# Editing a minibinder against a DnaJ domain-containing protein

The target was a DnaJ domain-containing protein from Gammaproteobacteria.

Target sequence, possibly one domain of the protein: MFCDVNDCPHRHLFEPILQELRAAPAGLSEYELLRRLSPRADAEGLSTEQLRDAMGLFRVHFTLFHCLYHLREMLLPEGRDLTINCLRIAMGAVSDAGGQALSAHDPLADYYLDLGNLETMDAAQVEALLGDFWRLFQRNSRRDEALGVLGLEGPASDAEIKAQYRRLAMQHHPDRGGDPHTLQRINEAMTVLGKG

Starting binder sequence: QDAREKFKKFLRNLLEYLEDYMDYEDDDEIEKLYDIIKEMLEKADDMDEFEFRLNIIFVFEFFKPVIDPHGDFYFFKVIDDDDDDDDDQ

Predicted complex (target, then binder):
């Protein structure tokens, strides 16, 4: 459900957030801002103690970003803008060089301004999201291992992979006295890399 | 298994993916994501577990609608999708 700013159940957070951002004009990371808000009596709902479990983590993050996108909309008529990402949240001036167009088209604003995205998320969904991190990690560890077999490092292009494979396959070819087990390992690495 | 090292490895692999994508697509939003992920990796040693878990949520849940609204993007194929042509070559 898209939340109108006048009916936002989290509007009590707007002034505490603004106060902390004004006190840190260079900006704060999301975590730094949360640490400053957590002990405040007027910032109920943004406690760093909630970060201990996955659902608390998601709820605190979403609630904070929901408020930040509302604040950005409220600040624009005053010639003020917010930089909003997890590494830096900062107040600034709207750019005179057509900055309105870029700020108005932030694709994340629609996501965070819709409280339905917070209200329909449950703990199993958050755990599944974090579980995708582990699946990606396992898959990319196999890629790094395969690149290591080819004597390459992680940022290797497809062309580099293929060129290195051709060189190693020739070097270790049985017709040139190469070890067949080494060639098999090289071929298996190419299969993991999707080139075989 | 240091969770920070797993986080850093995930970020390095994501940067590689985005670099490959940017070699043949012009996309201002992908370049912004790339810069954020690069800075995130540079700062990872100064993060505690709560901070990099917040950053994982930022990367996974919120960039998916921006990056791959139609489900075609290689990034999600690397996570858990078998449709990627590069994996079958």
């Amino acid at each position: 459900m898209f939340c109108d700013v006048n009916d936002c159940p989290h509007r009590h957070l707007f002034e505490p957030i603004l106060q902390e951002l004004r006190a840190a004009p260079a900006g704060l990371s999301e975590y730094e801002l949360l640490r400053r808000l957590s002990p405040r009596a007027d910032a109920e709902g943004l406690s760093t103690e909630q970060l201990r479990d996955a659902m608390g983590l998601f709820r605190v993050h979403f609630t904070l970003f929901h408020c930040l996108y509302h604040l950005r909309e409220m600040l624009l008529p005053e010639g003020r803008d917010l930089t909003i990402n997890c590494l830096r949240i900062a107040m600034g001036a709207v750019s005179d060089a057509g900055g309105q167009a870029l700020s108005a088209h932030d694709p994340l604003a629609d996501y965070y301004l819709d409280l339905g995205n917070l209200e329909t998320m449950d703990a199993a969904q958050v755990e599944a999201l974090l579980g995708d991190f582990w699946r990606l990690f396992q898959r990319n560890s196999r890629r790094d291992e395969a690149l290591g077999v080819l004597g390459l490092e992680g940022p290797a292009s497809d062309a580099e992979i293929k060129a290195q494979y051709r060189r190693l396959a020739m070097q270790h070819h049985p017709d040139r006295g190469g070890d067949p087990h080494t060639l098999q390992r090289i071929n298996e690495a190419m299969t993991v890399l999707g080139k075989g | 298994q240091d969770a920070r090292e797993k986080f850093k490895k995930f970020l390095r692999n994501l940067l590689e993916y985005l670099e490959d994508y940017m070699d043949y697509e012009d996309d201002d939003e992908i370049e912004k994501l790339y810069d954020i992920i690069k800075e995130m990796l540079e700062k990872a040693d100064d993060m505690d577990e709560f901070e990099f878990r917040l950053n994982i949520i930022f990367v996974f849940e919120f960039f998916k609608p921006v990056i791959d609204p139609h489900g075609d993007f290689y990034f999600f194929k690397v996570i858990d999708d078998d449709d990627d042509d590069d994996d079958d070559q």

Every structure and every effect on binding described here is a computed estimate, plausible but not measured.

1. The first step, D82I, was predicted to be harmful. Binder Asp82 lay in a loop without lasting contact with the target, and isoleucine found none either. The binder settled into a different position, where its Glu61 reached target Phe58, but its Met40 left target Leu87 and its Phe75 left target Leu136. Exchanging a charge for a hydrophobic group with nothing to cover may have been unfavorable, though the link to those distant changes was unclear. The starting design remained the current lead.

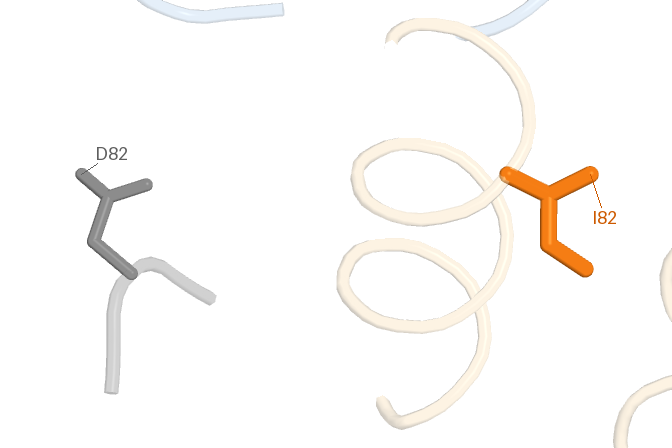
The D82I site, with the old binder overlaid on the new pose and no target residue near enough to draw; in all close-ups the old side chain is gray, the new one orange and target residues blue. Each close-up shows one of several predicted models, with close polar atoms joined by dashes; the discussion ignores those that don't recur across predictions.

2. With E29H, in the binder's second helix, computed binding went down. Glu29 had only grazed target Pro107, whereas the histidine ring rested against it. Binder Phe7 also gained target Phe133, and binder Asn13 formed a hydrogen bond with target Asp144. However, binder Ile57 lost target His61, and binder Phe75 lost target Leu136. The new contacts apparently did not make up for the lost packing, and the edit was dropped.

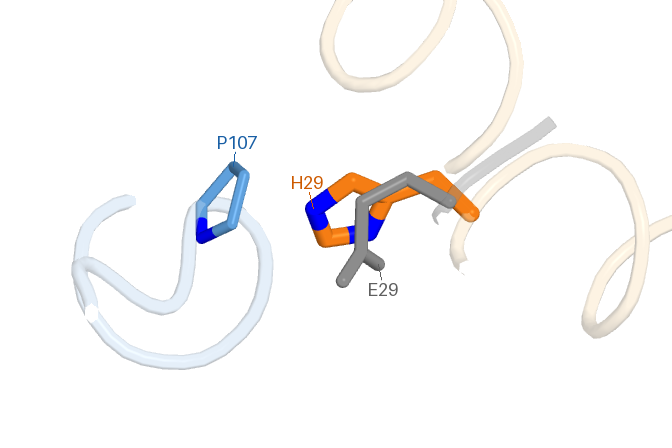
E29H beside target Pro107.

3. L14M, in the first helix, made the design a much poorer predicted binder and was discarded. Neither leucine nor methionine held a steady contact with the target here, and the only loss was between binder Met40 and target Leu87. The contacts did not explain so large a drop. One possibility is that branched leucine supported the binder's own fold better than the more flexible methionine.

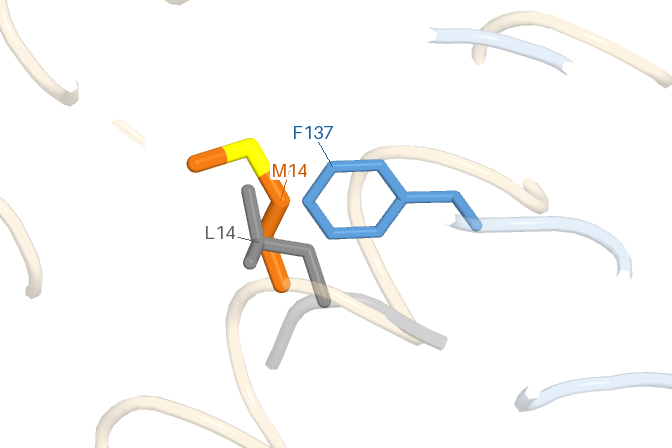
L14M with target Phe137.

4. Predicted binding was reduced by F60V + D88H. In the binder's third helix, Phe60 had lain against target Leu129 and Phe133, and the smaller valine kept only Leu129. Position 88, near the binder's end, stayed clear of the target with either side chain. As the binder moved, its Arg53 gained a hydrogen bond to the backbone of target Arg52, while its Val66 and Phe75 lost target Pro107 and Leu136, respectively. The missing aromatic contact was a plausible cause, but the two edits were not tested separately. Neither was kept.

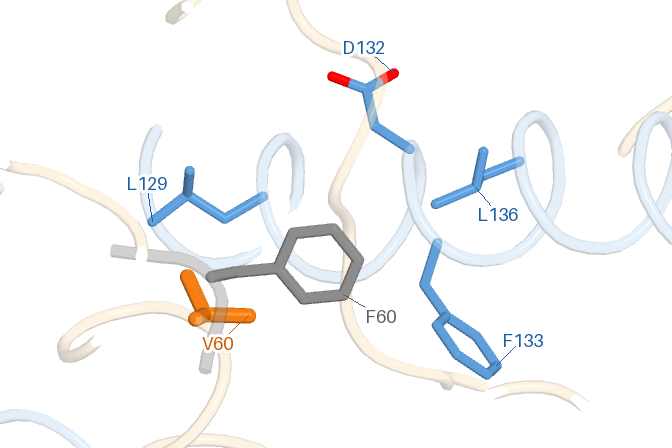
F60V among target Leu129, Asp132, Phe133 and Leu136.

5. The pair K9N + M40L was predicted to be very harmful. Lys9, in the binder's first helix, had lain along target Phe137 and formed a salt bridge with target Asp144. Short, neutral asparagine did neither. In the second helix, Leu40 preserved methionine's contact with target Leu87 and added Cys86. The binder also changed position, and its Leu54 came away from target Leu51 and Leu57. The lost salt bridge and the loosened hydrophobic packing could both have contributed, and the pair was rejected.

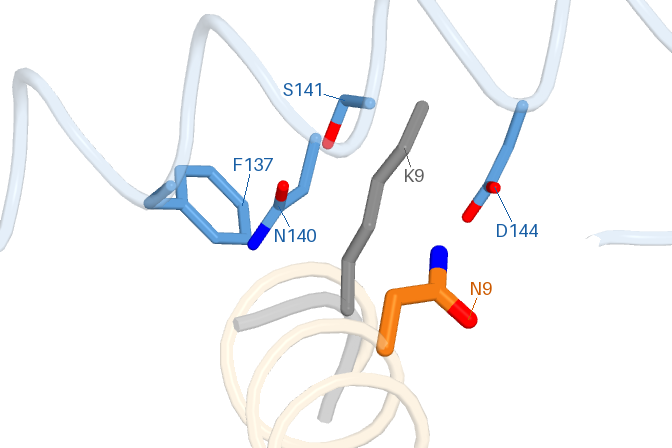
K9N with target Phe137, Asn140, Ser141 and Asp144.

6. Computed binding fell steeply with F10Y + D88R. Tyrosine in the binder's first helix touched target Phe133, as Phe10 had, and Arg88 was no more engaged than Asp88. In the altered arrangement, binder Glu29 came close to target Asp106, bringing like charges together, and binder Phe75 lost target Leu136. That repulsion may have mattered, but it could not be assigned to either edit. The current lead stayed as it was.

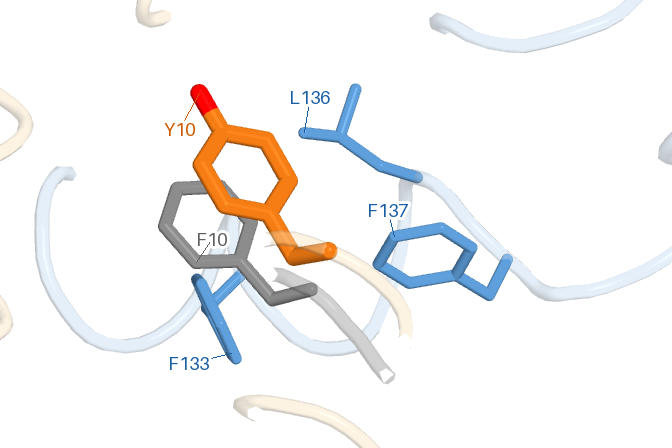
F10Y near target Phe133, Leu136 and Phe137, with the old binder overlaid on the new pose.

7. K6A + I79P also gave a far poorer predicted binder. The long side chain of Lys6, in the binder's first helix, had rested on target Trp134 and Phe137, whereas alanine only brushed Phe133 and Trp134. Binder loop position 79 had no stable partner before or after. The binder moved, separating its Met40 from target Leu87 and its Val66 from target Pro107 and Leu108. Either the shortened side chain or proline's restriction of the loop backbone might have been responsible, and both edits were set aside.

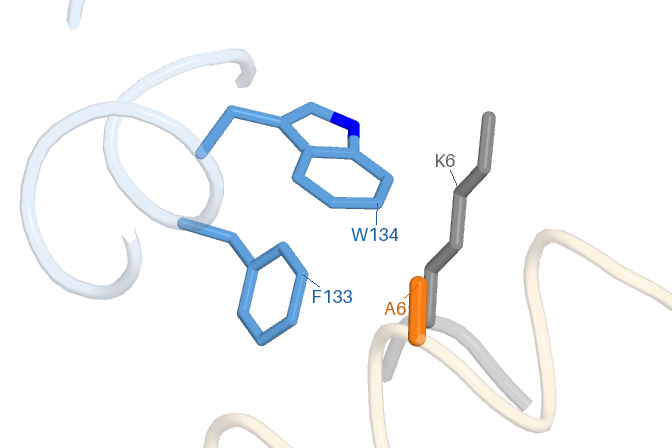
K6A near target Phe133 and Trp134, with the old binder overlaid on the new pose.

8. P65L was predicted to be helpful. Pro65, in the binder's third helix, had made no sustained contact, but leucine reached target Leu108 and Tyr111. The binder adjusted its position, bringing its Phe76 against target Leu136 and its Val78 against target Arg139. Leucine probably suited the site because it could cover neighboring aliphatic and aromatic side chains. It also restored the backbone hydrogen bond donor that proline lacks, which may have steadied the helix. This design became the current lead.

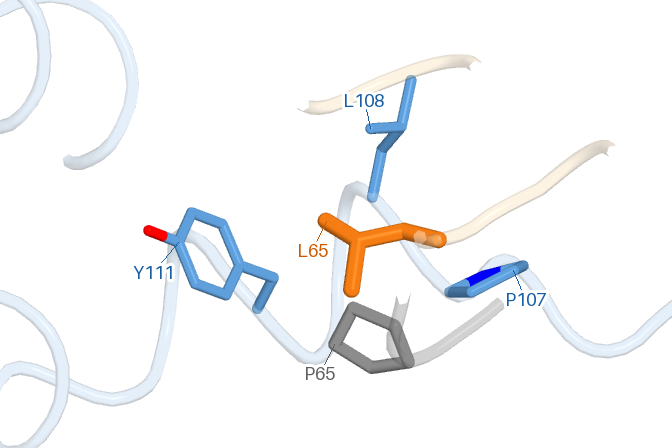
P65L facing target Pro107, Leu108 and Tyr111.

9. Predicted binding was essentially unchanged by K6S. In the current lead, binder Lys6 touched target Trp134. Serine touched Phe137 instead, and the accompanying movement parted binder Val78 from target Arg139. A long, charged side chain thus seemed dispensable here, which cautioned against blaming alanine alone in step 7, although that step had begun from a different design. The edit was not carried forward.

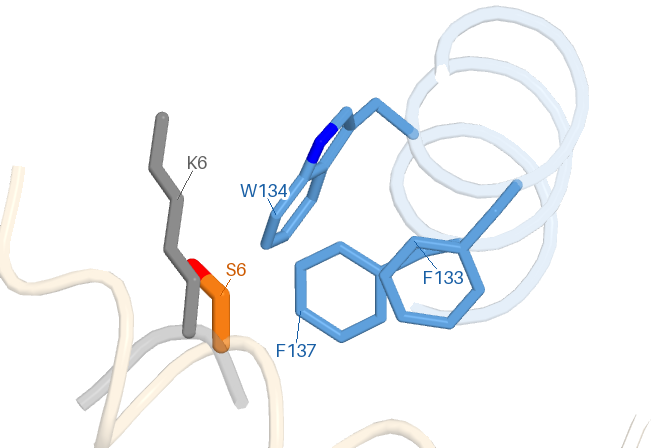
K6S with target Phe133, Trp134 and Phe137.

10. E16N, in the first helix, was predicted to be harmless but no real improvement. Binder Glu16 had touched target Pro155, and the shorter asparagine had no regular partner. With the binder repositioned, its Arg53 formed a hydrogen bond to the backbone of target Leu51, while its Val78 lost target Arg139. These changes were presumably minor or offset one another, and Glu16 was retained.

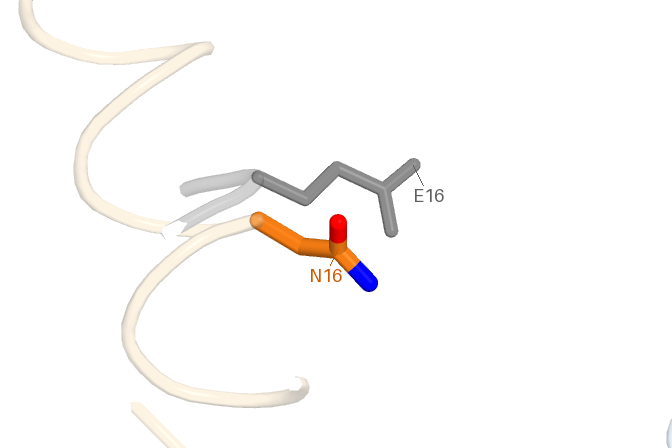
The E16N site, with the old binder overlaid on the new pose and no target residue close enough to show.

11. L54T sharply reduced predicted binding. Leu54, in the binder's third helix, had nestled among target Glu30, Tyr31, Leu51 and Leu57. Threonine made only glancing contact with Glu30 and Leu57, and the binder sat differently. Being shorter and partly polar, it probably could not fill this largely hydrophobic pocket. Because the edit came alone, it gave direct support for leucine, which stayed in the current lead.

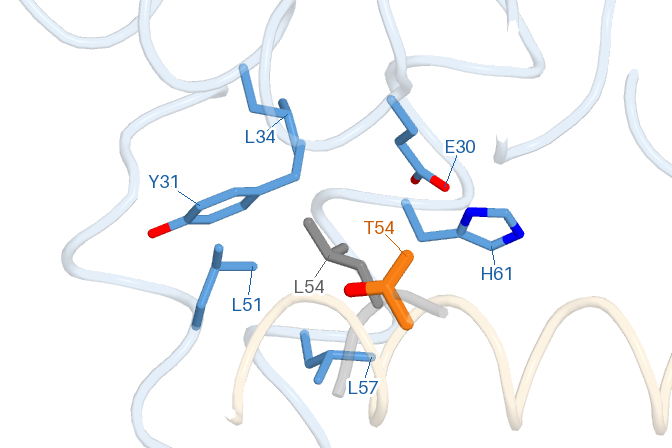
L54T among target Glu30, Tyr31, Leu34, Leu51, Leu57 and His61.

12. Under L54E + Y74E, computed binding went down a long way. Binder Glu54 gave up leucine's contacts with target Tyr31, Leu51 and Leu57, and lay against the similarly charged target Glu30. In the binder's loop, Tyr74 had rested on target Arg143, but glutamate did not engage it. The binder also moved. Lost packing and charge repulsion at position 54 were likely causes, consistent with step 11, although Y74E may have contributed. Both edits were dropped.

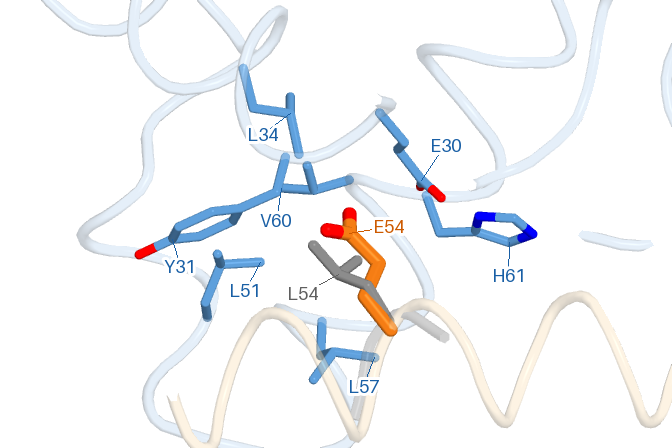
L54E among target Glu30, Tyr31, Leu34, Leu51, Leu57, Val60 and His61.

13. The edit E39Y was predicted to be severely harmful. Glu39, in the binder's second helix, had lain against target Leu87. With tyrosine there, the binder could not be placed reliably on the target, so no new contacts could be trusted. The bulky ring may have fitted poorly beside this target loop, but the cause remained uncertain. Glutamate was kept.

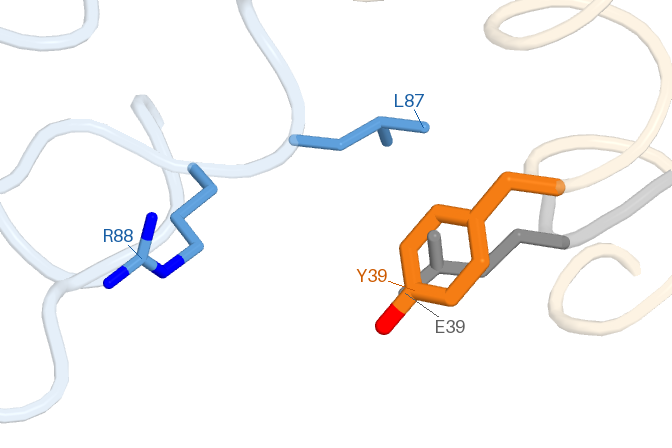
E39Y with target Leu87 and Arg88.

14. Predicted binding was improved by F10N + Y74R. Binder Phe10 had contacted target Phe133, whereas Asn10 met Trp134. Binder Arg74 lost tyrosine's contact with target Arg143 and found no lasting replacement. The binder resettled, with its Ile56 against target Trp134, Phe73 against Leu136 and Phe76 against Phe137, while its Phe75 left target Asn140. The benefit may therefore have come from better hydrophobic packing by unedited residues. Neither edit could be credited alone, and both entered the current lead.

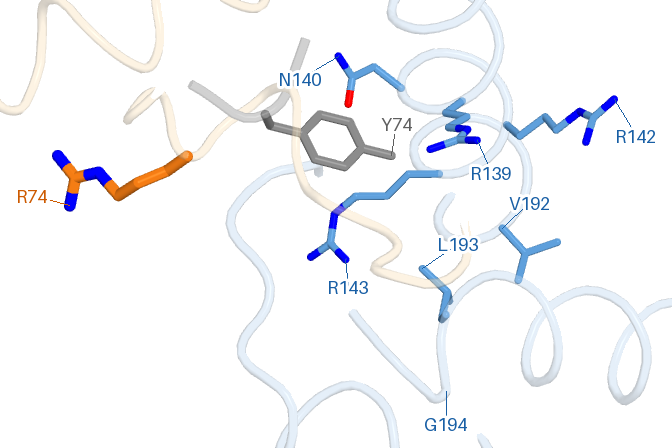
Y74R with target Arg139, Asn140, Arg142, Arg143, Val192, Leu193 and Gly194.

15. F58D + V78F produced a poorer predicted binder. Phe58, in the binder's third helix, had contacted target Phe65, Asn85 and Cys86. Aspartate lost Asn85 but kept the others and formed a hydrogen bond to the Cys86 backbone. In the binder's loop, Val78 had by now come to touch target Arg143, which phenylalanine failed to do. Binder Ile57 gained target Leu130, while binder Phe76 lost target Phe137. A hydrogen bond may have been poor compensation for placing a charge beside an aromatic ring, though V78F could also have been costly. The pair was not adopted.

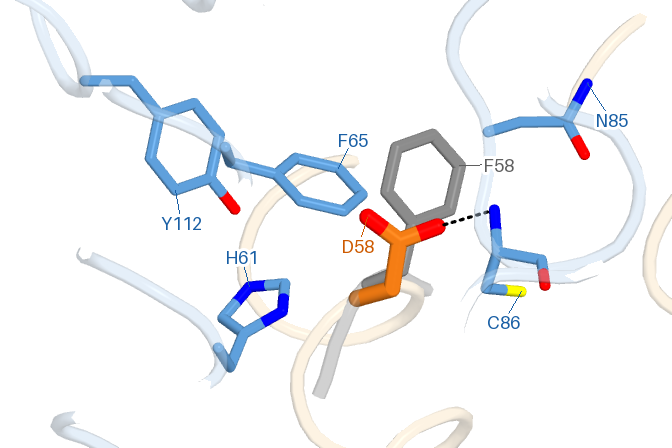
F58D among target His61, Phe65, Asn85, Cys86 and Tyr112.

The best design overall came from step 14 and carried F10N + P65L + Y74R. It was a far better predicted binder than the starting design, and its interface was modelled with confidence.

Final binder sequence: QDAREKFKKNLRNLLEYLEDYMDYEDDDEIEKLYDIIKEMLEKADDMDEFEFRLNIIFVFEFFKLVIDPHGDFRFFKVIDDDDDDDDDQ

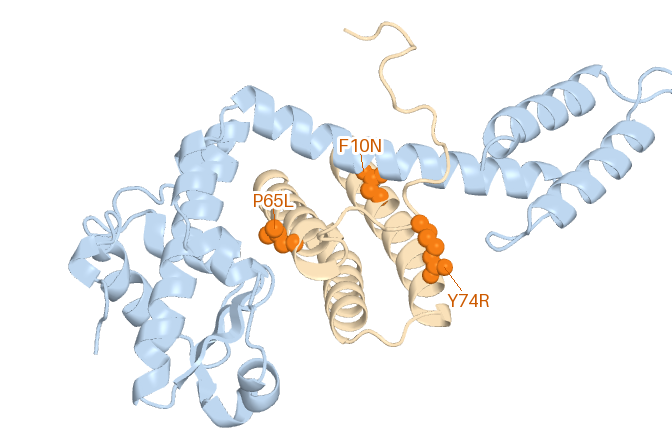
The whole final complex, with the target pale blue, the binder pale orange and the side chains that differ from the start shown as orange spheres.

The predictions favored a binder whose third helix laid hydrophobic side chains across the target. The clearest preferences were for leucine at binder position 54, among target Tyr31, Leu51 and Leu57, and leucine at position 65, against target Leu108 and Tyr111. Paired edits gave weaker support for aromatic rings at binder position 58, by target Phe65 and Cys86, and position 60, by target Leu129 and Phe133. Hydrogen bonds from binder Asp48 to target Tyr31 and from binder Glu61 to target Tyr111 flanked this packing, but were never tested by an edit.

Around that helix, the predictions favored Glu39 beside target Leu87, along with nonpolar cover for target Trp134, Leu136 and Phe137. In the final model, binder Leu14, Ile56, Phe73 and Phe76 supplied that cover, and binder Asp82 formed a salt bridge with target Arg139. Asn10 and Arg74 were supported only as a pair, while positions 6 and 16 tolerated small polar replacements. The predictions argued against a short polar or acidic side chain at position 54, tyrosine at 39 and histidine at 29, and against assuming that a residue without target contacts, as Leu14 and Asp82 first were, can be changed freely.